# Reading an antibody interface with DCN1

A tyrosine lies among the nonpolar side chains at this site on Defective in cullin neddylation protein 1 (DCN1) from Yarrowia lipolytica, and several acidic residues lie nearby. The binder is an antibody Fv. Every structure and binding effect here is a computed estimate, presumably reasonable, and none is measured.

Target sequence: MVRSDWRAQEIRRVMTFTGSKEKTARDALEKFDWNVEVAIDHILNTPQVDLSGASKVFDKYRNADSDEIDLDGTIQYITDLGLSLEEPTVLAVAMTAGSPSVGTFTRKPFVEGWAAIGGDTLPAQQKLCRSFAESMTSLNADFQKIYKFTYGFLLQEGQRVLPQETAVDYWRLLLTGKYEHLDKWLSFVTEKYKRNISRDAWNMLYEFMLFQAKDPSLESYDEDGAWPSVIDEYVEFLKE

Starting Fv: VH: QVQLQQSGPRLVRPSQTLSLTCAISGDSVSSNIAAWSWIRQSPSRGLEWLGRTYYQSKWYNKYAVSVESRITVNPDTSRNQFTLQLNSVTPEDTALYYCARLKSITFGGEYFDYWGQGTLVTVSS VL: QSALTQPASVSGSPGQSITISCTGTSSDVGRYNYVHWYQQHPDKAPKVLLDEVSKRPSGVSSRFSGSKSGNTASLTISGLQAEDQADYHCQSNDSSSTYVFGGGTKLTVL

A model of the two together, with the target as the first chain:
Amino acid sequence: MVRSDWRAQEIRRVMTFTGSKEKTARDALEKFDWNVEVAIDHILNTPQVDLSGASKVFDKYRNADSDEIDLDGTIQYITDLGLSLEEPTVLAVAMTAGSPSVGTFTRKPFVEGWAAIGGDTLPAQQKLCRSFAESMTSLNADFQKIYKFTYGFLLQEGQRVLPQETAVDYWRLLLTGKYEHLDKWLSFVTEKYKRNISRDAWNMLYEFMLFQAKDPSLESYDEDGAWPSVIDEYVEFLKE
Amino acid sequence: QVQLQQSGPRLVRPSQTLSLTCAISGDSVSSNIAAWSWIRQSPSRGLEWLGRTYYQSKWYNKYAVSVESRITVNPDTSRNQFTLQLNSVTPEDTALYYCARLKSITFGGEYFDYWGQGTLVTVSS
Amino acid sequence: QSALTQPASVSGSPGQSITISCTGTSSDVGRYNYVHWYQQHPDKAPKVLLDEVSKRPSGVSSRFSGSKSGNTASLTISGLQAEDQADYHCQSNDSSSTYVFGGGTKLTVL
Repeated sequence: MVRSDWRAQEIRRVMTFTGSKEKTARDALEKFDWNVEVAIDHILNTPQVDLSGASKVFDKYRNADSDEIDLDGTIQYITDLGLSLEEPTVLAVAMTAGSPSVGTFTRKPFVEGWAAIGGDTLPAQQKLCRSFAESMTSLNADFQKIYKFTYGFLLQEGQRVLPQETAVDYWRLLLTGKYEHLDKWLSFVTEKYKRNISRDAWNMLYEFMLFQAKDPSLESYDEDGAWPSVIDEYVEFLKE
Repeated sequence: QVQLQQSGPRLVRPSQTLSLTCAISGDSVSSNIAAWSWIRQSPSRGLEWLGRTYYQSKWYNKYAVSVESRITVNPDTSRNQFTLQLNSVTPEDTALYYCARLKSITFGGEYFDYWGQGTLVTVSS
Repeated sequence: QSALTQPASVSGSPGQSITISCTGTSSDVGRYNYVHWYQQHPDKAPKVLLDEVSKRPSGVSSRFSGSKSGNTASLTISGLQAEDQADYHCQSNDSSSTYVFGGGTKLTVL
């Protein structure tokens, strides 16, 4: 007797109802004990993302021995995206593709990250990079995500705080043209504070920049508030 | 502040191995945002990049084609230094040798921002 | 490996502007914006002046500026001063992910 027609029929019902491919329908049915209604609900609430396009882009730049995009591949990839190594848009790419550290991409985060936003080809990724650059022209919520991502991206294994020199370099990269008082902040950090940068200090500078934009005279600044001590010290430095 | 301090012999005979050491202070040879290079300078060739080493989950090395059959650049994390070994030297290898840090390997620029003091190596009988 | 082509020497008087060229190929200077300039005084290691064609690292005078067109990058020094007398080197990446330098230019301040 041919393998059960009722299983094939249930697969076709799920495919018809959801518009999914046979494998997707079968996998969902197997996952949910061949409960058609639950499988349909799962598929409709879990968009299917084709990973093959972004995977082909990854293959173009990977080191064959490690299946990672190493330093040389990263430089070629960023160049082919039409980006400078010294523009902040590269950090949006790193965040989108889930890069674990400078100079490296790994397959799964790269492919899933790009596929989720339609980066299925190198030209599509190039177009998305132009959109990233446009969204990074001001202090907004999307830029804040990239700013916060950058701290962990720069940490080495075993580091709890970011070296001051690295923080200063990336503050210049990220905030030039976006924070009016950037030079004053960097002078404070290098001349007075003289310590390595905690994640809280890094993140709270962004909140302070937004606060200062709304209250340039800092009239409503509260030293007893939730600001970390580095920000209190900076506010005193500004009043000098 | 990052400082690179070179050491090694200044006279090497033809066919021998040239060995130089670069000690790093103010940074780590295993930094995930830097690479460590050897560059030499001569009147006839100017500045010539020789090779680099860097750490990204493992060590990667790359060498200039002109010397790749003879060169090794080795990091030493325990001493926070890296070495140049250039085998089978000839008088054409006479040059002022520098070690240098490549500041950022993918972001924030890709230029040599800190250099050692230089070691003039003469290859002669 | 092909060196990038620079004039062997240039000269200028104090207060003048001078320009030093760096010519490569479509596989290095023409492909990448990773063209850098270094200043080297006698008996000193090179010091970076410009990175990525025209960007000045912290502490570099605005008298130093750079540009690129096609396969040629240029360093311009305005308001020439006596202490600008030095050797100047350009650098680029090439398509093999290695680094190539120009032959160097000796600047004499008259």

Binder residues carry HC (heavy chain) or LC (light chain), and all others belong to DCN1. Numbering runs sequentially along each chain and follows no antibody scheme. The parent sequence is the best design so far.

## 1. HC K103→E

HC K103, in CDR-H3, forms a salt bridge with target D169. What would you expect HC K103→E to do to binding strength?

Result: It is predicted to weaken binding greatly, so lysine stays. No reliable bound structure emerges. A likely cause is that glutamate turns attraction to D169 into repulsion.

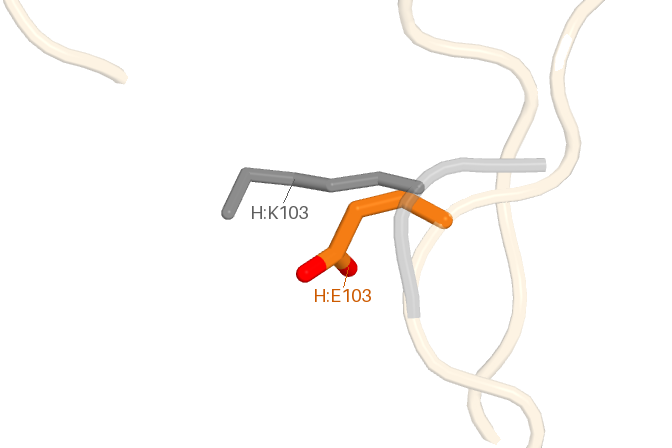
HC K103→E is shown with the old binder laid onto the new pose, the old side chain gray and the new one orange; target residues, blue in close-ups, are too distant to appear. Here and below, any dashes link polar atoms that lie close in one sampled model; the text goes by what most predictions agree on, which may be fewer bonds.

## 2. HC F107→Q

HC F107, also in CDR-H3, nestles against target V90, L91, Y170 and L173, and its backbone hydrogen-bonds to Y170. Where does HC F107→Q stand relative to the parent sequence?

Result: Far behind in predicted binding, and it is dropped. The complex cannot be modelled with confidence. A polar amide probably finds too few hydrogen-bond partners in this greasy pocket to repay the loss of water.

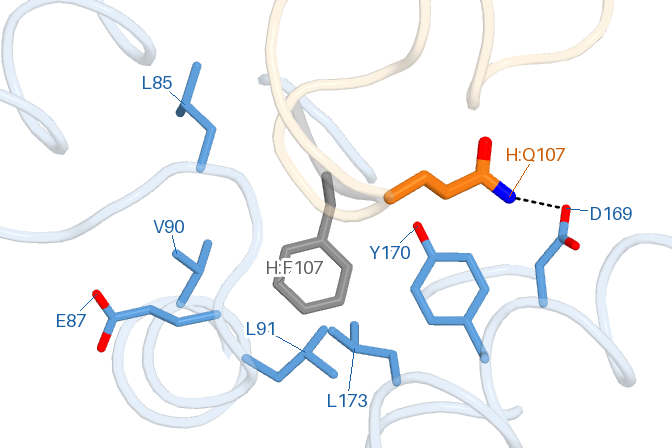
HC F107→Q is shown with target L85, E87, V90, L91, D169, Y170 and L173.

## 3. HC F107→L

Leucine offers a smaller, branched hydrocarbon in place of the ring that touches target V90, L91, Y170 and L173. What does HC F107→L do to binding?

Result: It probably impairs predicted binding, so phenylalanine stays. Leucine keeps the V90, L91 and Y170 contacts and trades L173 for F153. Elsewhere, HC K62 loses its salt bridge to D72, while HC D27 and HC D113 approach the similarly charged E165. Nonpolar character alone may not ensure a good fit.

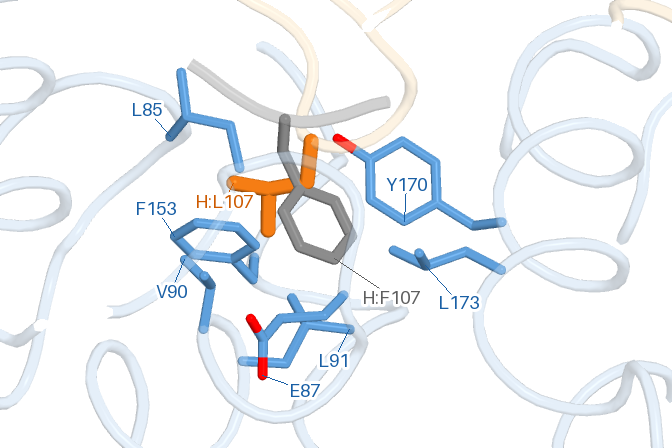
HC F107→L is shown with target L85, E87, V90, L91, F153, Y170 and L173.

## 4. HC F107→M

Methionine replaces the same ring, amid target V90, L91, Y170 and L173, with an unbranched side chain. What effect on binding would you expect from HC F107→M?

Result: A slight predicted strengthening, and this design becomes the parent sequence. Methionine rests against V90, F153 and Y170. Its flexibility may let it follow the pocket more closely than phenylalanine or leucine while remaining nonpolar.

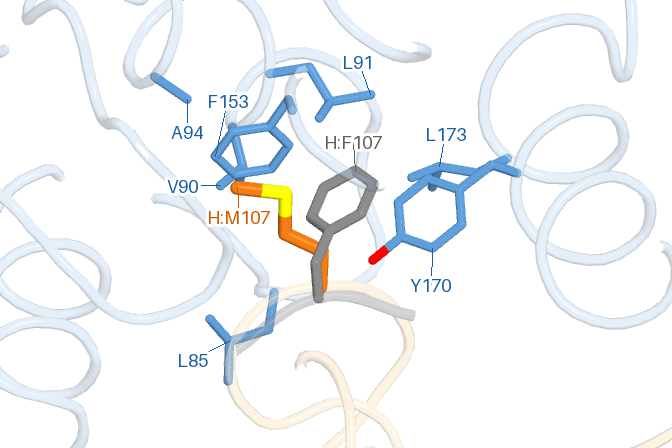
HC F107→M is shown with target L85, V90, L91, A94, F153, Y170 and L173.

## 5. LC R31→N

LC R31, in CDR-L1, hydrogen-bonds to target Q76 and forms a salt bridge with D80. Where does LC R31→N rank against the parent sequence?

Result: Behind it in predicted binding, so arginine stays. Asparagine makes no consistent contact with DCN1. Being short and neutral, it probably cannot replace either arginine's reach or its attraction to this acidic helix.

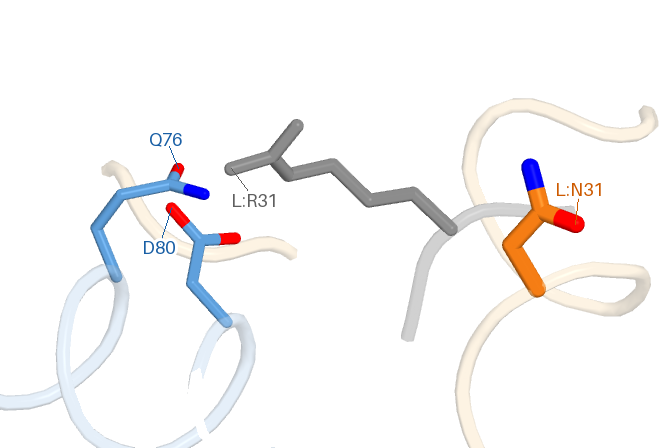
LC R31→N is shown with target Q76 and D80.

## 6. LC K55→Y

LC K55, in CDR-L2, hydrogen-bonds to target S84 and pairs its charge with E86. How does LC K55→Y affect binding?

Result: Predicted binding is severely impaired, and the substitution is dropped. The Fv has no dependable placement. LC D51 and LC E52 lie near E86 in the starting complex, so the lysine may be needed to offset a cluster of negative charges.

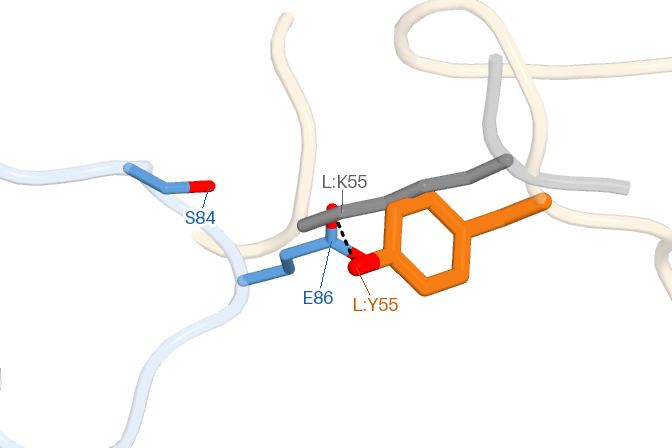
LC K55→Y is shown with target S84 and E86.

## 7. HC K103→N

HC K103→N puts a neutral amide in place of the lysine that pairs with target D169. What change in binding strength would you expect, if any?

Result: A large predicted weakening, so lysine stays. There is no trustworthy bound structure to inspect. Since neutral asparagine and acidic glutamate both fare badly, losing the long, positive side chain seems sufficient to do the damage, even without added repulsion.

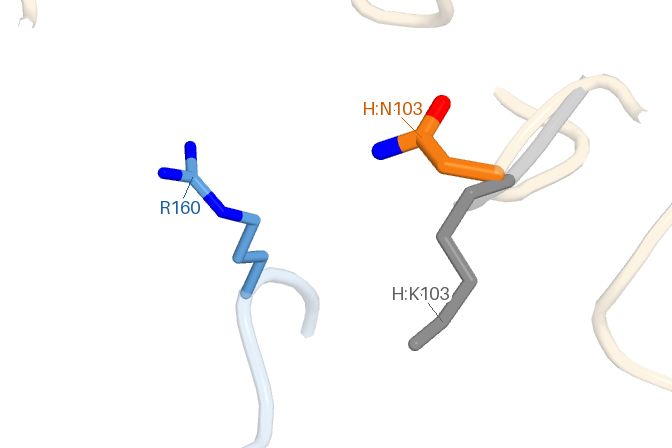
HC K103→N is shown with target R160, the old binder laid onto the new pose.

## 8. HC I33→Q

HC I33, in CDR-H1, leans against target V102 and T166. Where does HC I33→Q stand relative to the parent sequence?

Result: About level in predicted binding, and isoleucine is retained. Glutamine keeps T166, loses V102 and hydrogen-bonds to Y170. Elsewhere, HC R101 gains a salt bridge to E165, while HC R52 no longer rests on L71. Such gains and losses plausibly cancel.

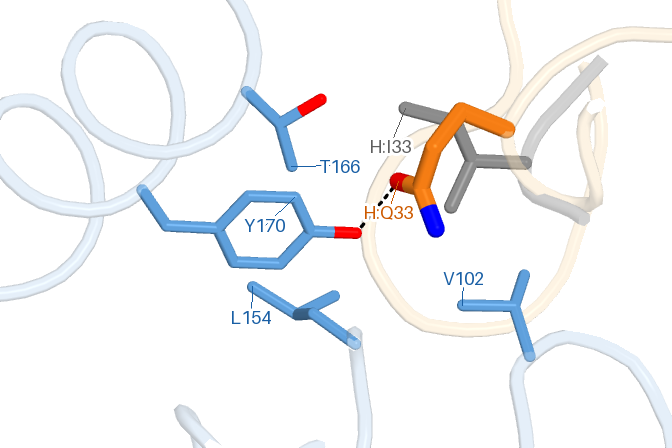
HC I33→Q is shown with target V102, L154, T166 and Y170.

## 9. HC Q56→K

HC Q56, in CDR-H2, hydrogen-bonds to S101 and the backbone of V102 in a target loop. What does HC Q56→K do to binding?

Result: It leaves predicted binding essentially unchanged and is not carried forward. Lysine keeps the backbone bond and lies against V102, but loses the bond to S101. LC K55 also loses its salt bridge to E86, which new CDR-H3 contacts may offset.

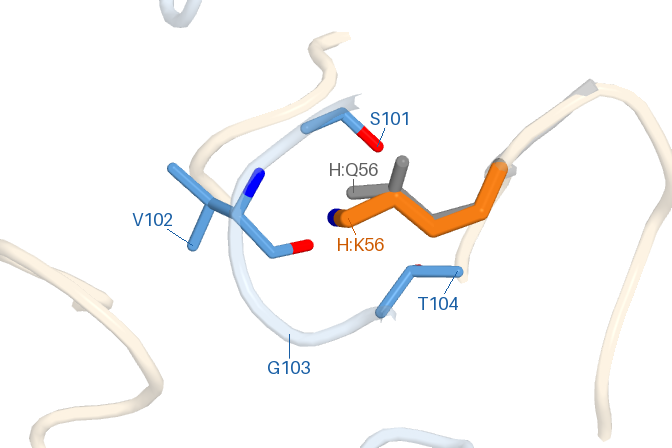
HC Q56→K is shown with target S101, V102, G103 and T104.

## 10. HC Q56→R

Arginine now replaces the glutamine that bonds to target S101 and the V102 backbone. What would you expect HC Q56→R to do to binding strength?

Result: It is predicted to strengthen binding greatly, and this design becomes the parent sequence. Arginine touches V102 and bonds to its backbone, while HC N32 gains a hydrogen bond to the L155 backbone. Lysine has the same charge and direct contacts, so these do not explain the gain. Arginine's broad guanidinium group may offer better hydrogen-bond geometry.

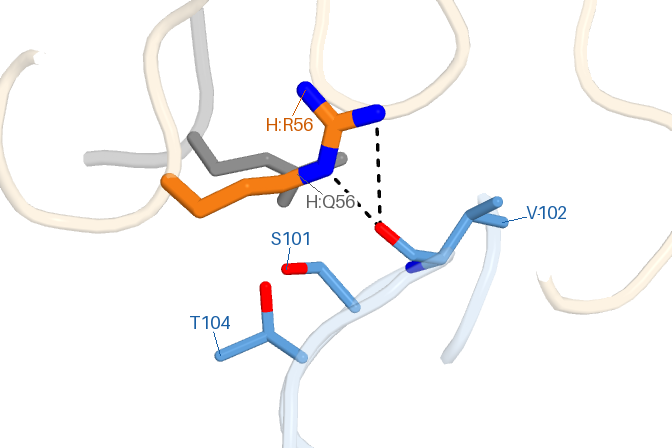
HC Q56→R is shown with target S101, V102 and T104.

## 11. HC N32→W, HC Y54→H and HC M107→H

HC N32, in CDR-H1, bonds to the backbones of target L154 and L155 and touches Q156. HC Y54, in CDR-H2, rests on L71 and bonds to its backbone. HC M107 now sits among T74, V90, A94, F105 and F153. Where does a design with tryptophan at the first position and histidine at the other two stand?

Result: Far behind the parent sequence in predicted binding, and none is kept. The modelled complex is too uncertain to interpret. Polar histidine may suit the pocket poorly, as glutamine seems to, but the loss cannot be assigned to one substitution.

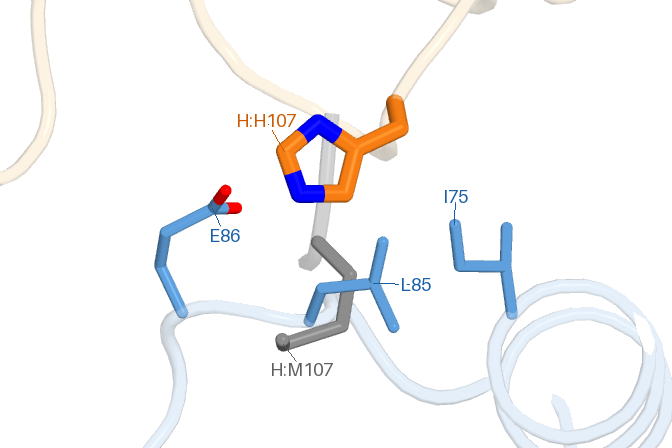
HC M107→H is shown with target I75, L85 and E86, the old binder laid onto the new pose.

## 12. HC S104→L, HC E110→I and LC N93→Y

In CDR-H3, HC S104 only grazes target L71, V102 and Y170, while HC E110 rests on I75. LC N93, in CDR-L3, just brushes I75. What does substituting leucine, isoleucine and tyrosine, respectively, do to binding?

Result: It enhances predicted binding, and all three enter the parent sequence. HC L104 lies against L71 and V102, and HC I110 against E86. LC Y93 touches D72 and I75 and hydrogen-bonds to D72. Larger side chains may fill spare room, and removing a negative charge may suit this acidic surface, but their individual contributions are unresolved.

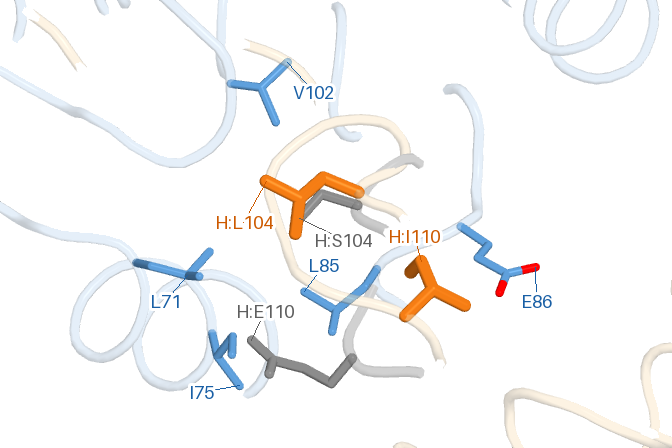
HC E110→I and HC S104→L are shown with target L71, I75, L85, E86 and V102.

## 13. HC L104→V

HC L104 spans target L71 and V102, and valine is one carbon shorter. What effect on binding would you expect from HC L104→V?

Result: Little or none is predicted, and leucine stays. Valine keeps V102 but loses L71, which suggests that reaching L71 from this position is dispensable.

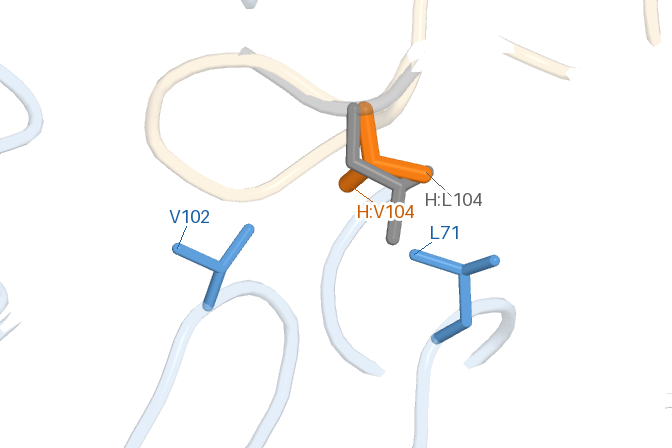
HC L104→V is shown with target L71 and V102.

## 14. LC Y93→W

LC Y93 contacts target D72 and I75, with a hydrogen bond to D72. Where does LC Y93→W rank against the parent sequence?

Result: Roughly level in predicted binding, and tyrosine stays. Tryptophan lacks the hydrogen bond but covers Q76 as well as D72 and I75. Its broader ring may compensate for the lost bond.

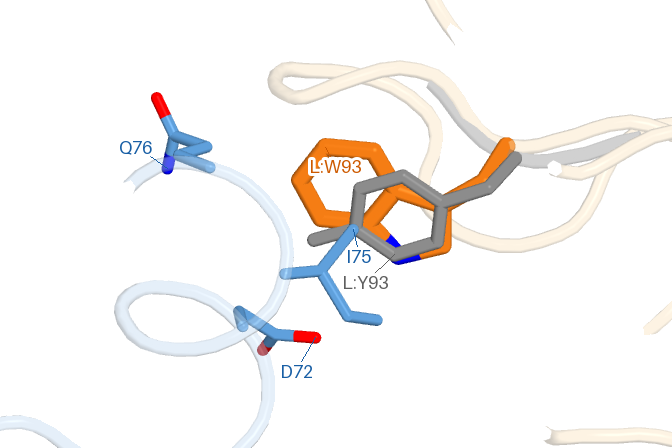
LC Y93→W is shown with target D72, I75 and Q76.

## What DCN1 wants from a binder

Design 12 ranks highest, far ahead of the start in predicted binding, and its interface is confidently modelled. It carries HC Q56→R, HC S104→L, HC F107→M, HC E110→I and LC N93→Y.

Final Fv: VH: QVQLQQSGPRLVRPSQTLSLTCAISGDSVSSNIAAWSWIRQSPSRGLEWLGRTYYRSKWYNKYAVSVESRITVNPDTSRNQFTLQLNSVTPEDTALYYCARLKLITMGGIYFDYWGQGTLVTVSS VL: QSALTQPASVSGSPGQSITISCTGTSSDVGRYNYVHWYQQHPDKAPKVLLDEVSKRPSGVSSRFSGSKSGNTASLTISGLQAEDQADYHCQSYDSSSTYVFGGGTKLTVL

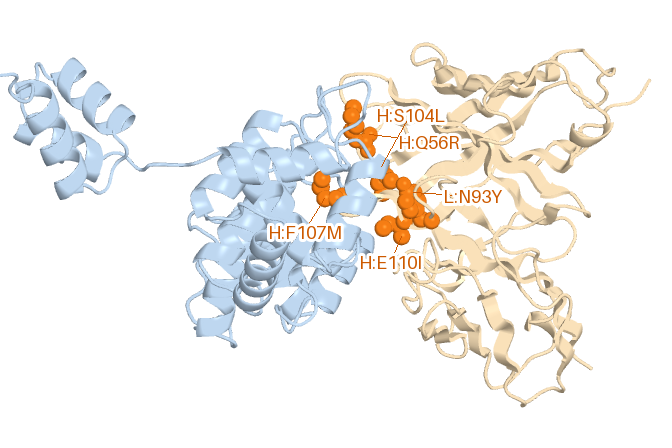
The final complex is shown with DCN1 pale blue, the Fv pale orange and side chains that differ from the start as orange spheres.

The predictions favor a nonpolar side chain at HC 107, in the pocket around target V90 and F153, with methionine slightly ahead of phenylalanine and leucine probably behind both. Around it, they favor long, positive side chains facing target acids: HC K103 with D169, LC K55 with E86 and LC R31 with D80. At HC 56, beside the V102 backbone, they prefer arginine to lysine or glutamine.

HC L104, HC I110 and LC Y93 are favored as a group. Valine at HC 104, tryptophan at LC 93 and glutamine at HC 33 appear tolerated. The predictions argue against putting a polar side chain in the pocket or removing the positive partners of D169, E86 and D80.